Side-chain replacements in a minibinder against an HTH asnC-type protein

The target is a bacterial HTH asnC-type domain-containing protein.

Target sequence: MAKRNLDDTDRKLIALLRANARTPTAALARNLGLSRSAVQERLRRLERDGVIQGYTLTVASDAAKGGVSAHVLLTLDPKMQDRAMAAVKGLPEATAAYTVSGAHDAIVMLTAETSAHLDEVLTRIGKFPGVNRTTSAILLSTLFERS

Starting binder sequence: SLIVGEMPRGKDYSGELFRAFLRVMDRGAEEDKTKYSIFNDLVHAAAAVVARHPEARSIQEAEYSFTDRRTGRRWRAFVRAVRGVLLKATFRRQ

Backbone model:
Amino acid sequence: MAKRNLDDTDRKLIALLRANARTPTAALARNLGLSRSAVQERLRRLERDGVIQGYTLTVASDAAKGGVSAHVLLTLDPKMQDRAMAAVKGLPEATAAYTVSGAHDAIVMLTAETSAHLDEVLTRIGKFPGVNRTTSAILLSTLFERS
Amino acid sequence: SLIVGEMPRGKDYSGELFRAFLRVMDRGAEEDKTKYSIFNDLVHAAAAVVARHPEARSIQEAEYSFTDRRTGRRWRAFVRAVRGVLLKATFRRQ
């Protein structure tokens, strides 16, 4: 399939949206030297052509105020790994999970309202069938994050 | 209305979010808005609803599905929030 030709303005528009998907149309127009309607027409084309497939906003954990985050390392029974991770995926407090190398099988990122709530979640995870051991690290302060 | 949505399963304010999102989607379809503009309206609506519920103790997550009746095109919105704060919002083509 022939690739859609993007001009320099399209590339700048995409870069602005990657930096902040909530940049107001008026600000996009000012940065690009275009009318608001010209920006909208370019957005329609990029969306129609599948160059832009969707939009997301992710708020830094510091902006979430009052939340507590942890990483938990899991050792899993190999025969039950899929079942255990499905149970973890069912937890709204579990924001991400990855398989890892080394002494553990997976790592789960958790966010909860309070330390007490986080303890409840960790206890539940430890009781899931197939979870043999857990090792937790509470996140204290953010040193940096990249988008 | 031009948009049909499925009521999500959820606790607390997920139904309130659904109704707010349905209004945004329907108005956006009627006005032929870009998906960018609709996404920003959804974020604004979600932030407003979520901010009215600081008592929500645990992380709330919900996924919302919408179909444009004119075209059959499907859209998915996802929200994660806790204690009156919107943590993540996603709007994408299915």

All structures and binding outcomes here come from computation, not from experimental measurement.

1. What does R83K do to the starting design? Predicted affinity stays about the same. R83, in a binder loop, rests against the target's G66, whereas lysine finds no lasting partner. That contact appears dispensable, at least when the side chain stays flexible and positive. The starting design remains the current lead.

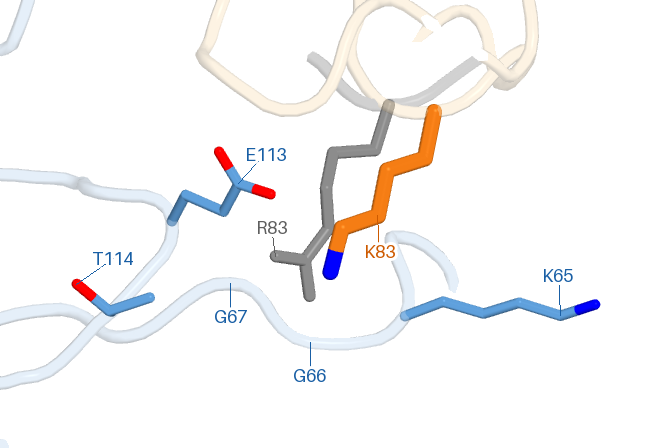
R83K beside target K65, G66 and G67, with the old side chain in gray, the new one in orange and target residues in blue. In every panel, a dashed line is a polar contact in that particular model; a bond that most other predictions lack is treated as absent in the text.

2. How does the binder fare with F39D + R83H? It is predicted to bind far more weakly. F39, in the binder's second helix, lies against target strand residues Y55, T56 and L57, while R83 meets target G66. The variant cannot be placed reliably, so its contacts are unknown. Putting a charge on a largely hydrophobic patch is a plausible cause, but the histidine may contribute. Neither replacement is kept.

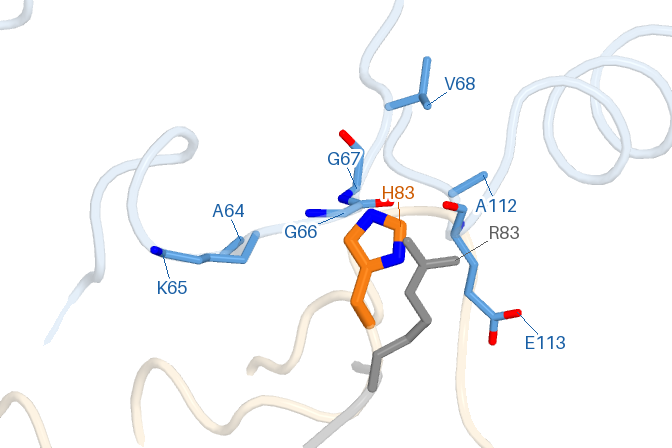
R83H, shown with target A64, K65, G66 and G67.

3. What follows from K33W + L87I? Predicted affinity falls sharply, and the pair is dropped. In the current lead, loop residue K33 only grazes target R44, while L87, in the fourth strand, pairs its backbone with target V59 and touches target A64. No dependable arrangement emerges for the variant. The bulk of tryptophan or the branching of isoleucine could be responsible, and this trial cannot separate them.

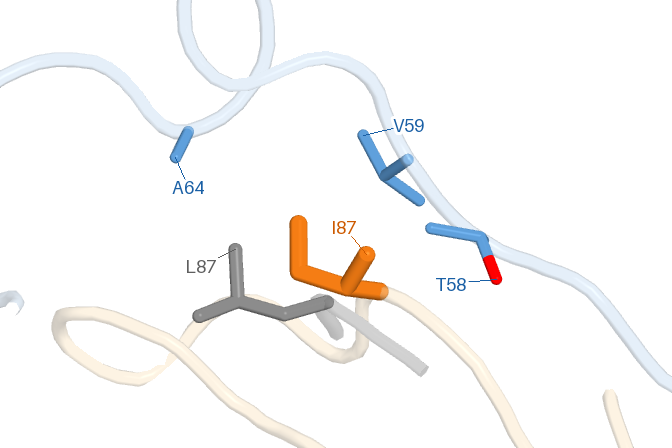
L87I near target T58, V59 and A64.

4. How does R83Y compare with the current lead? It is a much poorer predicted binder, so arginine stays. The model gives no trustworthy position for the variant. Losing the contact with target G66 cannot alone explain this, since lysine loses it harmlessly. The binder loop may prefer a flexible, positive side chain to an aromatic ring.

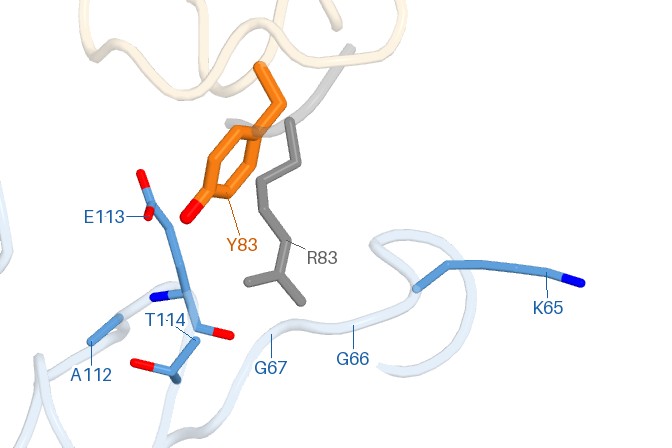
R83Y with target K65, G66, G67 and E113.

5. What is the effect of H44D? The variant is predicted to bind more tightly. Histidine, in the binder's second helix, hardly reaches target loop residue R22, but aspartate forms a salt bridge with it. Binder N40 also gains a backbone hydrogen bond to R22. Pairing the arginine with an opposite charge probably steadies the helix against this loop. The H44D design becomes the current lead.

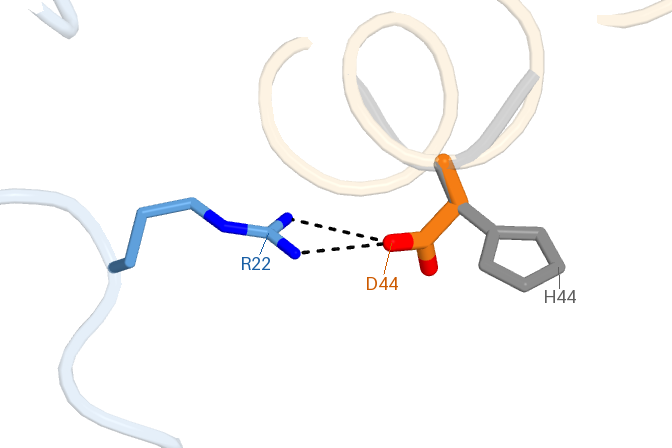
H44D next to target R22.

6. What happens with D44E at the same position? Predicted affinity falls. Glutamate keeps the negative charge, yet the salt bridge with target R22 gives way to a glancing contact. Its extra methylene probably puts the carboxylate in a less useful place, suggesting that reach matters as well as charge. The binder keeps D44.

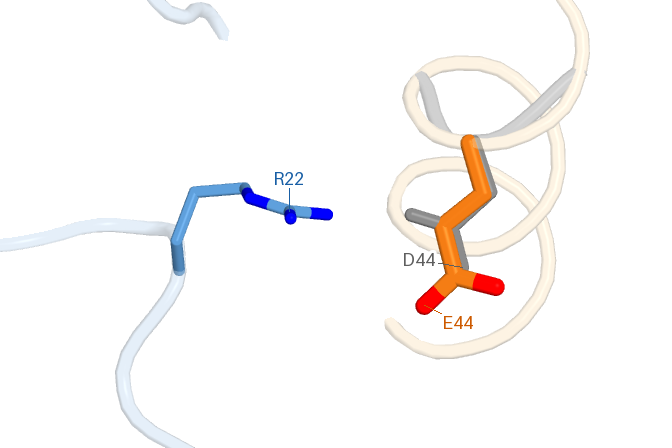
D44E alongside target R22.

7. How does the design respond to Y36M? It underperforms the current lead in silico. Y36, in the binder's second helix, sits among target L17, L28, L43 and Y55 and hydrogen-bonds to the backbone of target T23. Methionine preserves the hydrophobic contacts and the backbone hydrogen bond to target E47, but loses the bond to T23. The backbone bond from binder N40 to target R22 also disappears. Tyrosine, which is retained, seems to suit this pocket by offering a hydroxyl as well as a nonpolar surface.

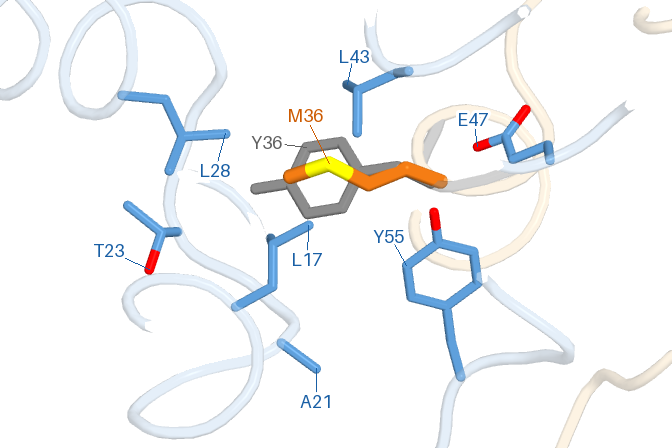
Y36M among target L17, T23, L28, L43, E47 and Y55.

8. Does A89G alter predicted binding? Yes, the variant is expected to bind far more weakly and is set aside. A89, in the binder's fourth strand, uses its backbone to hydrogen-bond with target T56 and L57. Glycine could in principle make the same bonds, but no reliable complex is predicted. Its flexibility and low strand propensity may undermine the pairing of the two chains.

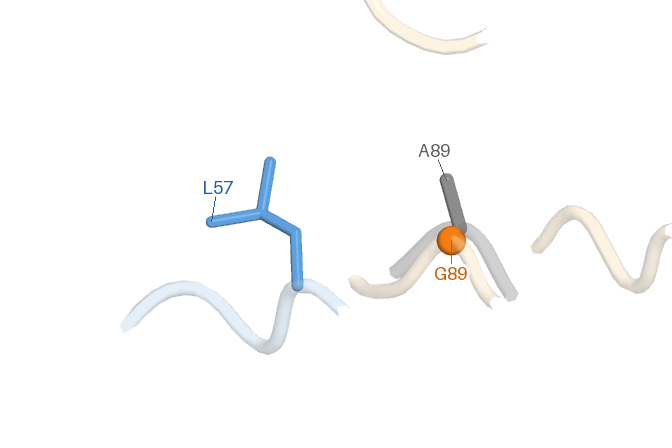
A89G beside target L57.

9. Where does Y36I + K88H stand against the current lead? It underperforms by a wide margin in silico. Binder Y36 fills the pocket around target L17 and L43, whereas strand residue K88 only brushes target T56, L57 and T58. The variant's placement is too uncertain to show new contacts. Loss of the tyrosine ring and hydroxyl is a reasonable suspect given Y36M, but neither replacement is tested alone, and neither is carried forward.

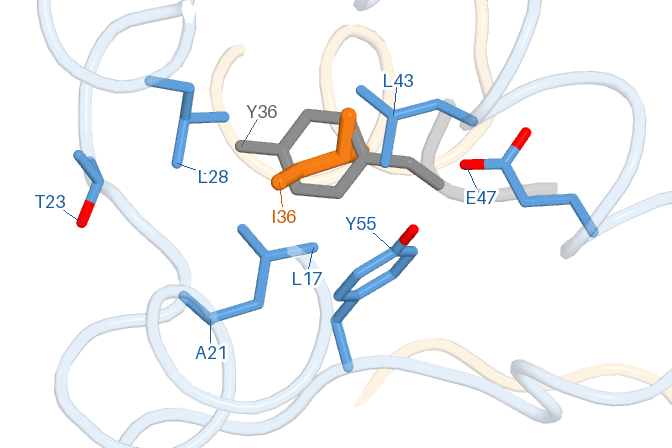
Y36I surrounded by target L17, A21, T23, L28, L43 and Y55.

10. What comes of S37E? Predicted affinity rises. Serine, in the binder's second helix, has no consistent contact with the target, while glutamate lies against target helix residue Q40 and hydrogen-bonds to it. Binder N40 also picks up a hydrogen bond to the backbone of target A21. The longer side chain apparently spans a gap that serine cannot. S37E joins H44D in the current lead.

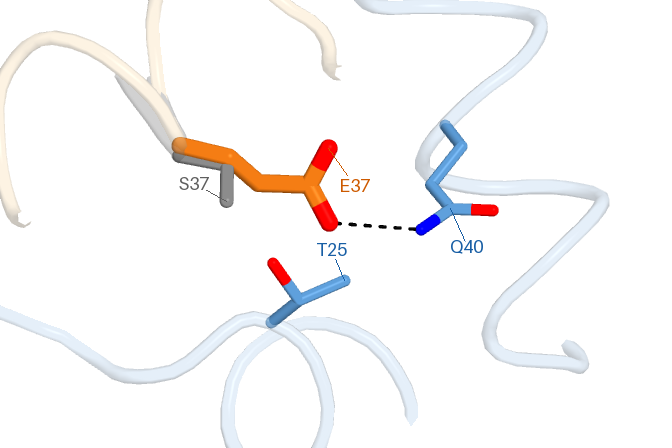
S37E with target T25 and Q40.

11. What does N40T mean for the interface? The result is a far poorer predicted binder. N40, also in the second helix, lies against target R22, hydrogen-bonds to it through both side chain and backbone, and bonds to the backbone of target A21. Threonine retains only a faint contact with R22. Shorter and branched, it probably cannot reproduce the geometry of the amide, so asparagine stays.

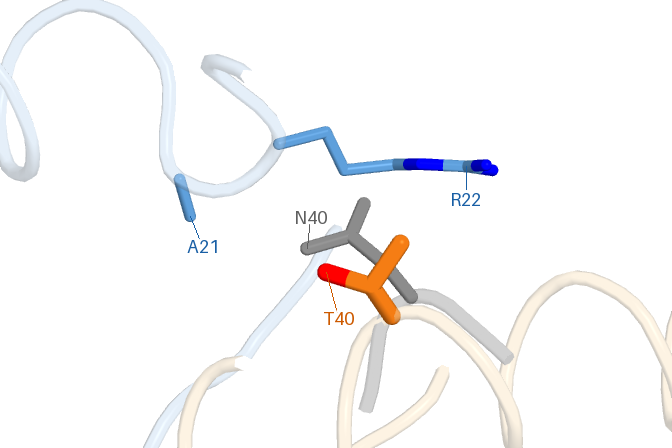
N40T near target A21 and R22.

12. Which way, if any, does T34R move predicted affinity? It falls steeply, and the current lead is unchanged. T34, in a binder loop, nestles against target helix residues Q40, L43 and R44. With arginine there, the model settles on no credible binding position. A positive charge beside target R44 and the nonpolar L43 may be the difficulty.

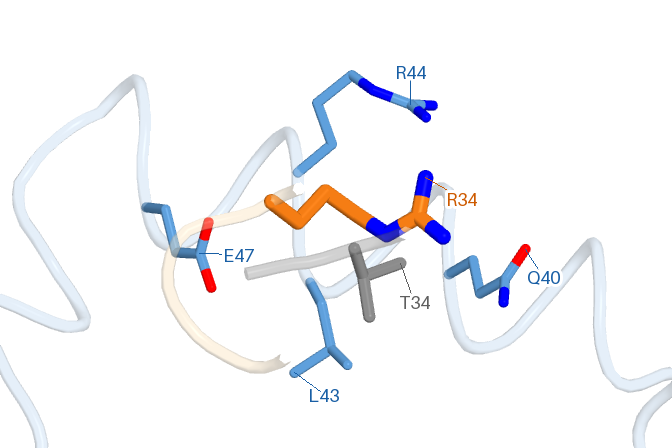
T34R beside target Q40, L43, R44 and E47.

13. How does F39E + F91M turn out? This variant is predicted to bind much more weakly and is not kept. Binder F39 covers target Y55, T56 and L57, and F91, in the fourth strand, pairs its backbone with target Y55. The new contacts cannot be modelled with confidence. As in trial 2, an acid at binder position 39 accompanies a large loss, which fits a need for hydrophobic character there, although both trials include a second replacement.

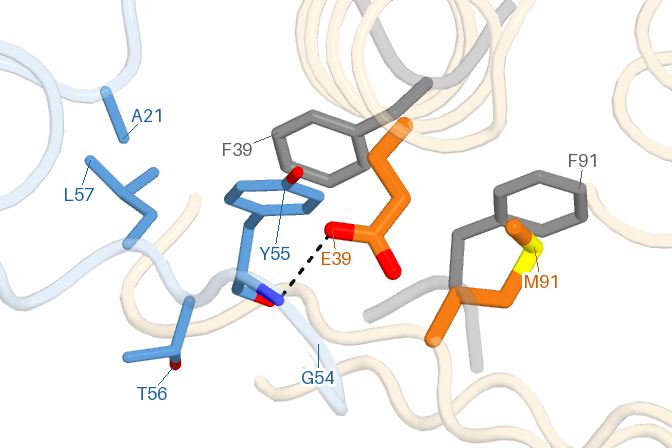
F39E + F91M with target A21, G54, Y55, T56 and L57.

14. What results from T34M + K35N? The variant outperforms the current lead in silico and takes its place. M34 touches the same target residues as threonine, Q40, L43 and R44, and N35, in the second helix, keeps lysine's contact and backbone hydrogen bond with target E47. The binder shifts, however: its Y36 trades a contact with target A21, and a hydrogen bond to that residue's backbone, for the same interactions with target T25. Binder D32 loses its salt bridge with target R44. Uncharged methionine may fit the target helix more snugly, but the contacts do not clearly explain the gain, and neither replacement can be credited alone.

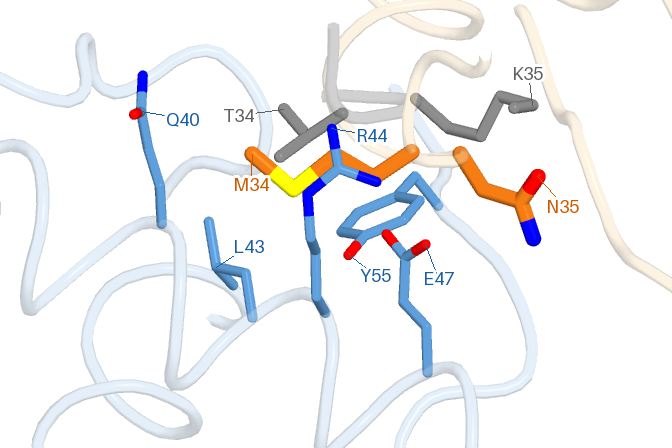
T34M + K35N alongside target Q40, L43, R44 and E47.

15. How does the binder fare with R57V? It is a poorer predicted binder, so arginine is retained. R57, in a binder loop, just skims target L139, and valine makes no persistent contact. Binder Y36 also loses its hydrogen bond to the backbone of target T25. So light a local contact explains little, and the effect may be indirect, through the way the binder sits.

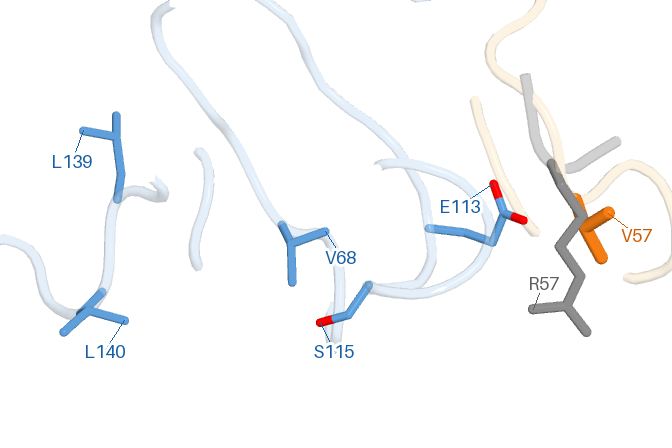
R57V near target V68, E113, S115, L139 and L140.

The best design overall is that of trial 14, which carries T34M + K35N + S37E + H44D. It is predicted to bind far more tightly than the starting design, and its interface is modelled with confidence.

Final binder sequence: SLIVGEMPRGKDYSGELFRAFLRVMDRGAEEDKMNYEIFNDLVDAAAAVVARHPEARSIQEAEYSFTDRRTGRRWRAFVRAVRGVLLKATFRRQ

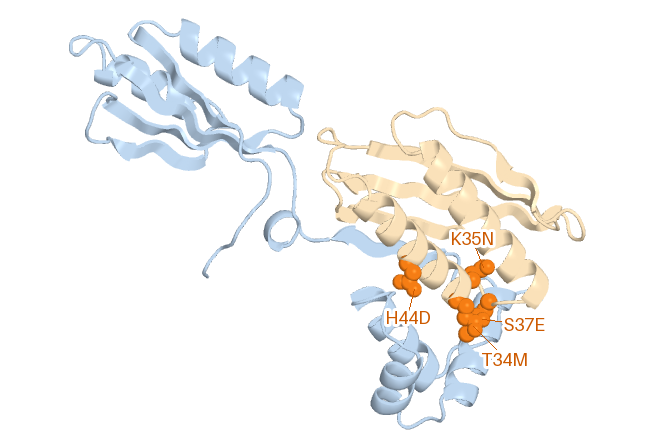
The whole final complex, with the target in pale blue, the binder in pale orange and the side chains that differ from the start as orange spheres.

The predictions favor a binder that meets this target with both a helix and a strand. On the helix, they favor tyrosine at position 36, whose ring sits among target L17, L43 and Y55 while its hydroxyl reaches the target backbone. F39 covers the patch around target Y55 and L57 and probably needs to stay hydrophobic. Target R22 is best served by binder N40 for hydrogen bonds and D44 for a salt bridge, with V43 resting alongside. On the strand, binder L87, A89, F91 and R93 pair their backbones with target V59, L57, Y55 and Q53, so residues that hold a strand's shape seem preferable.

Near the start of the helix, the predictions favor binder M34 and N35 as a pair, and glutamate at 37, although its bond to target Q40 is not among the final design's contacts. In the binder's loops, arginine or lysine serves at 83, and arginine is preferred to valine at 57. The single replacements argue against arginine at binder position 34, methionine at 36, threonine at 40, glutamate or histidine at 44, tyrosine at 83 and glycine at 89. Acids at 39, Y36I + K88H and K33W + L87I also look best avoided, though that evidence comes only from paired replacements.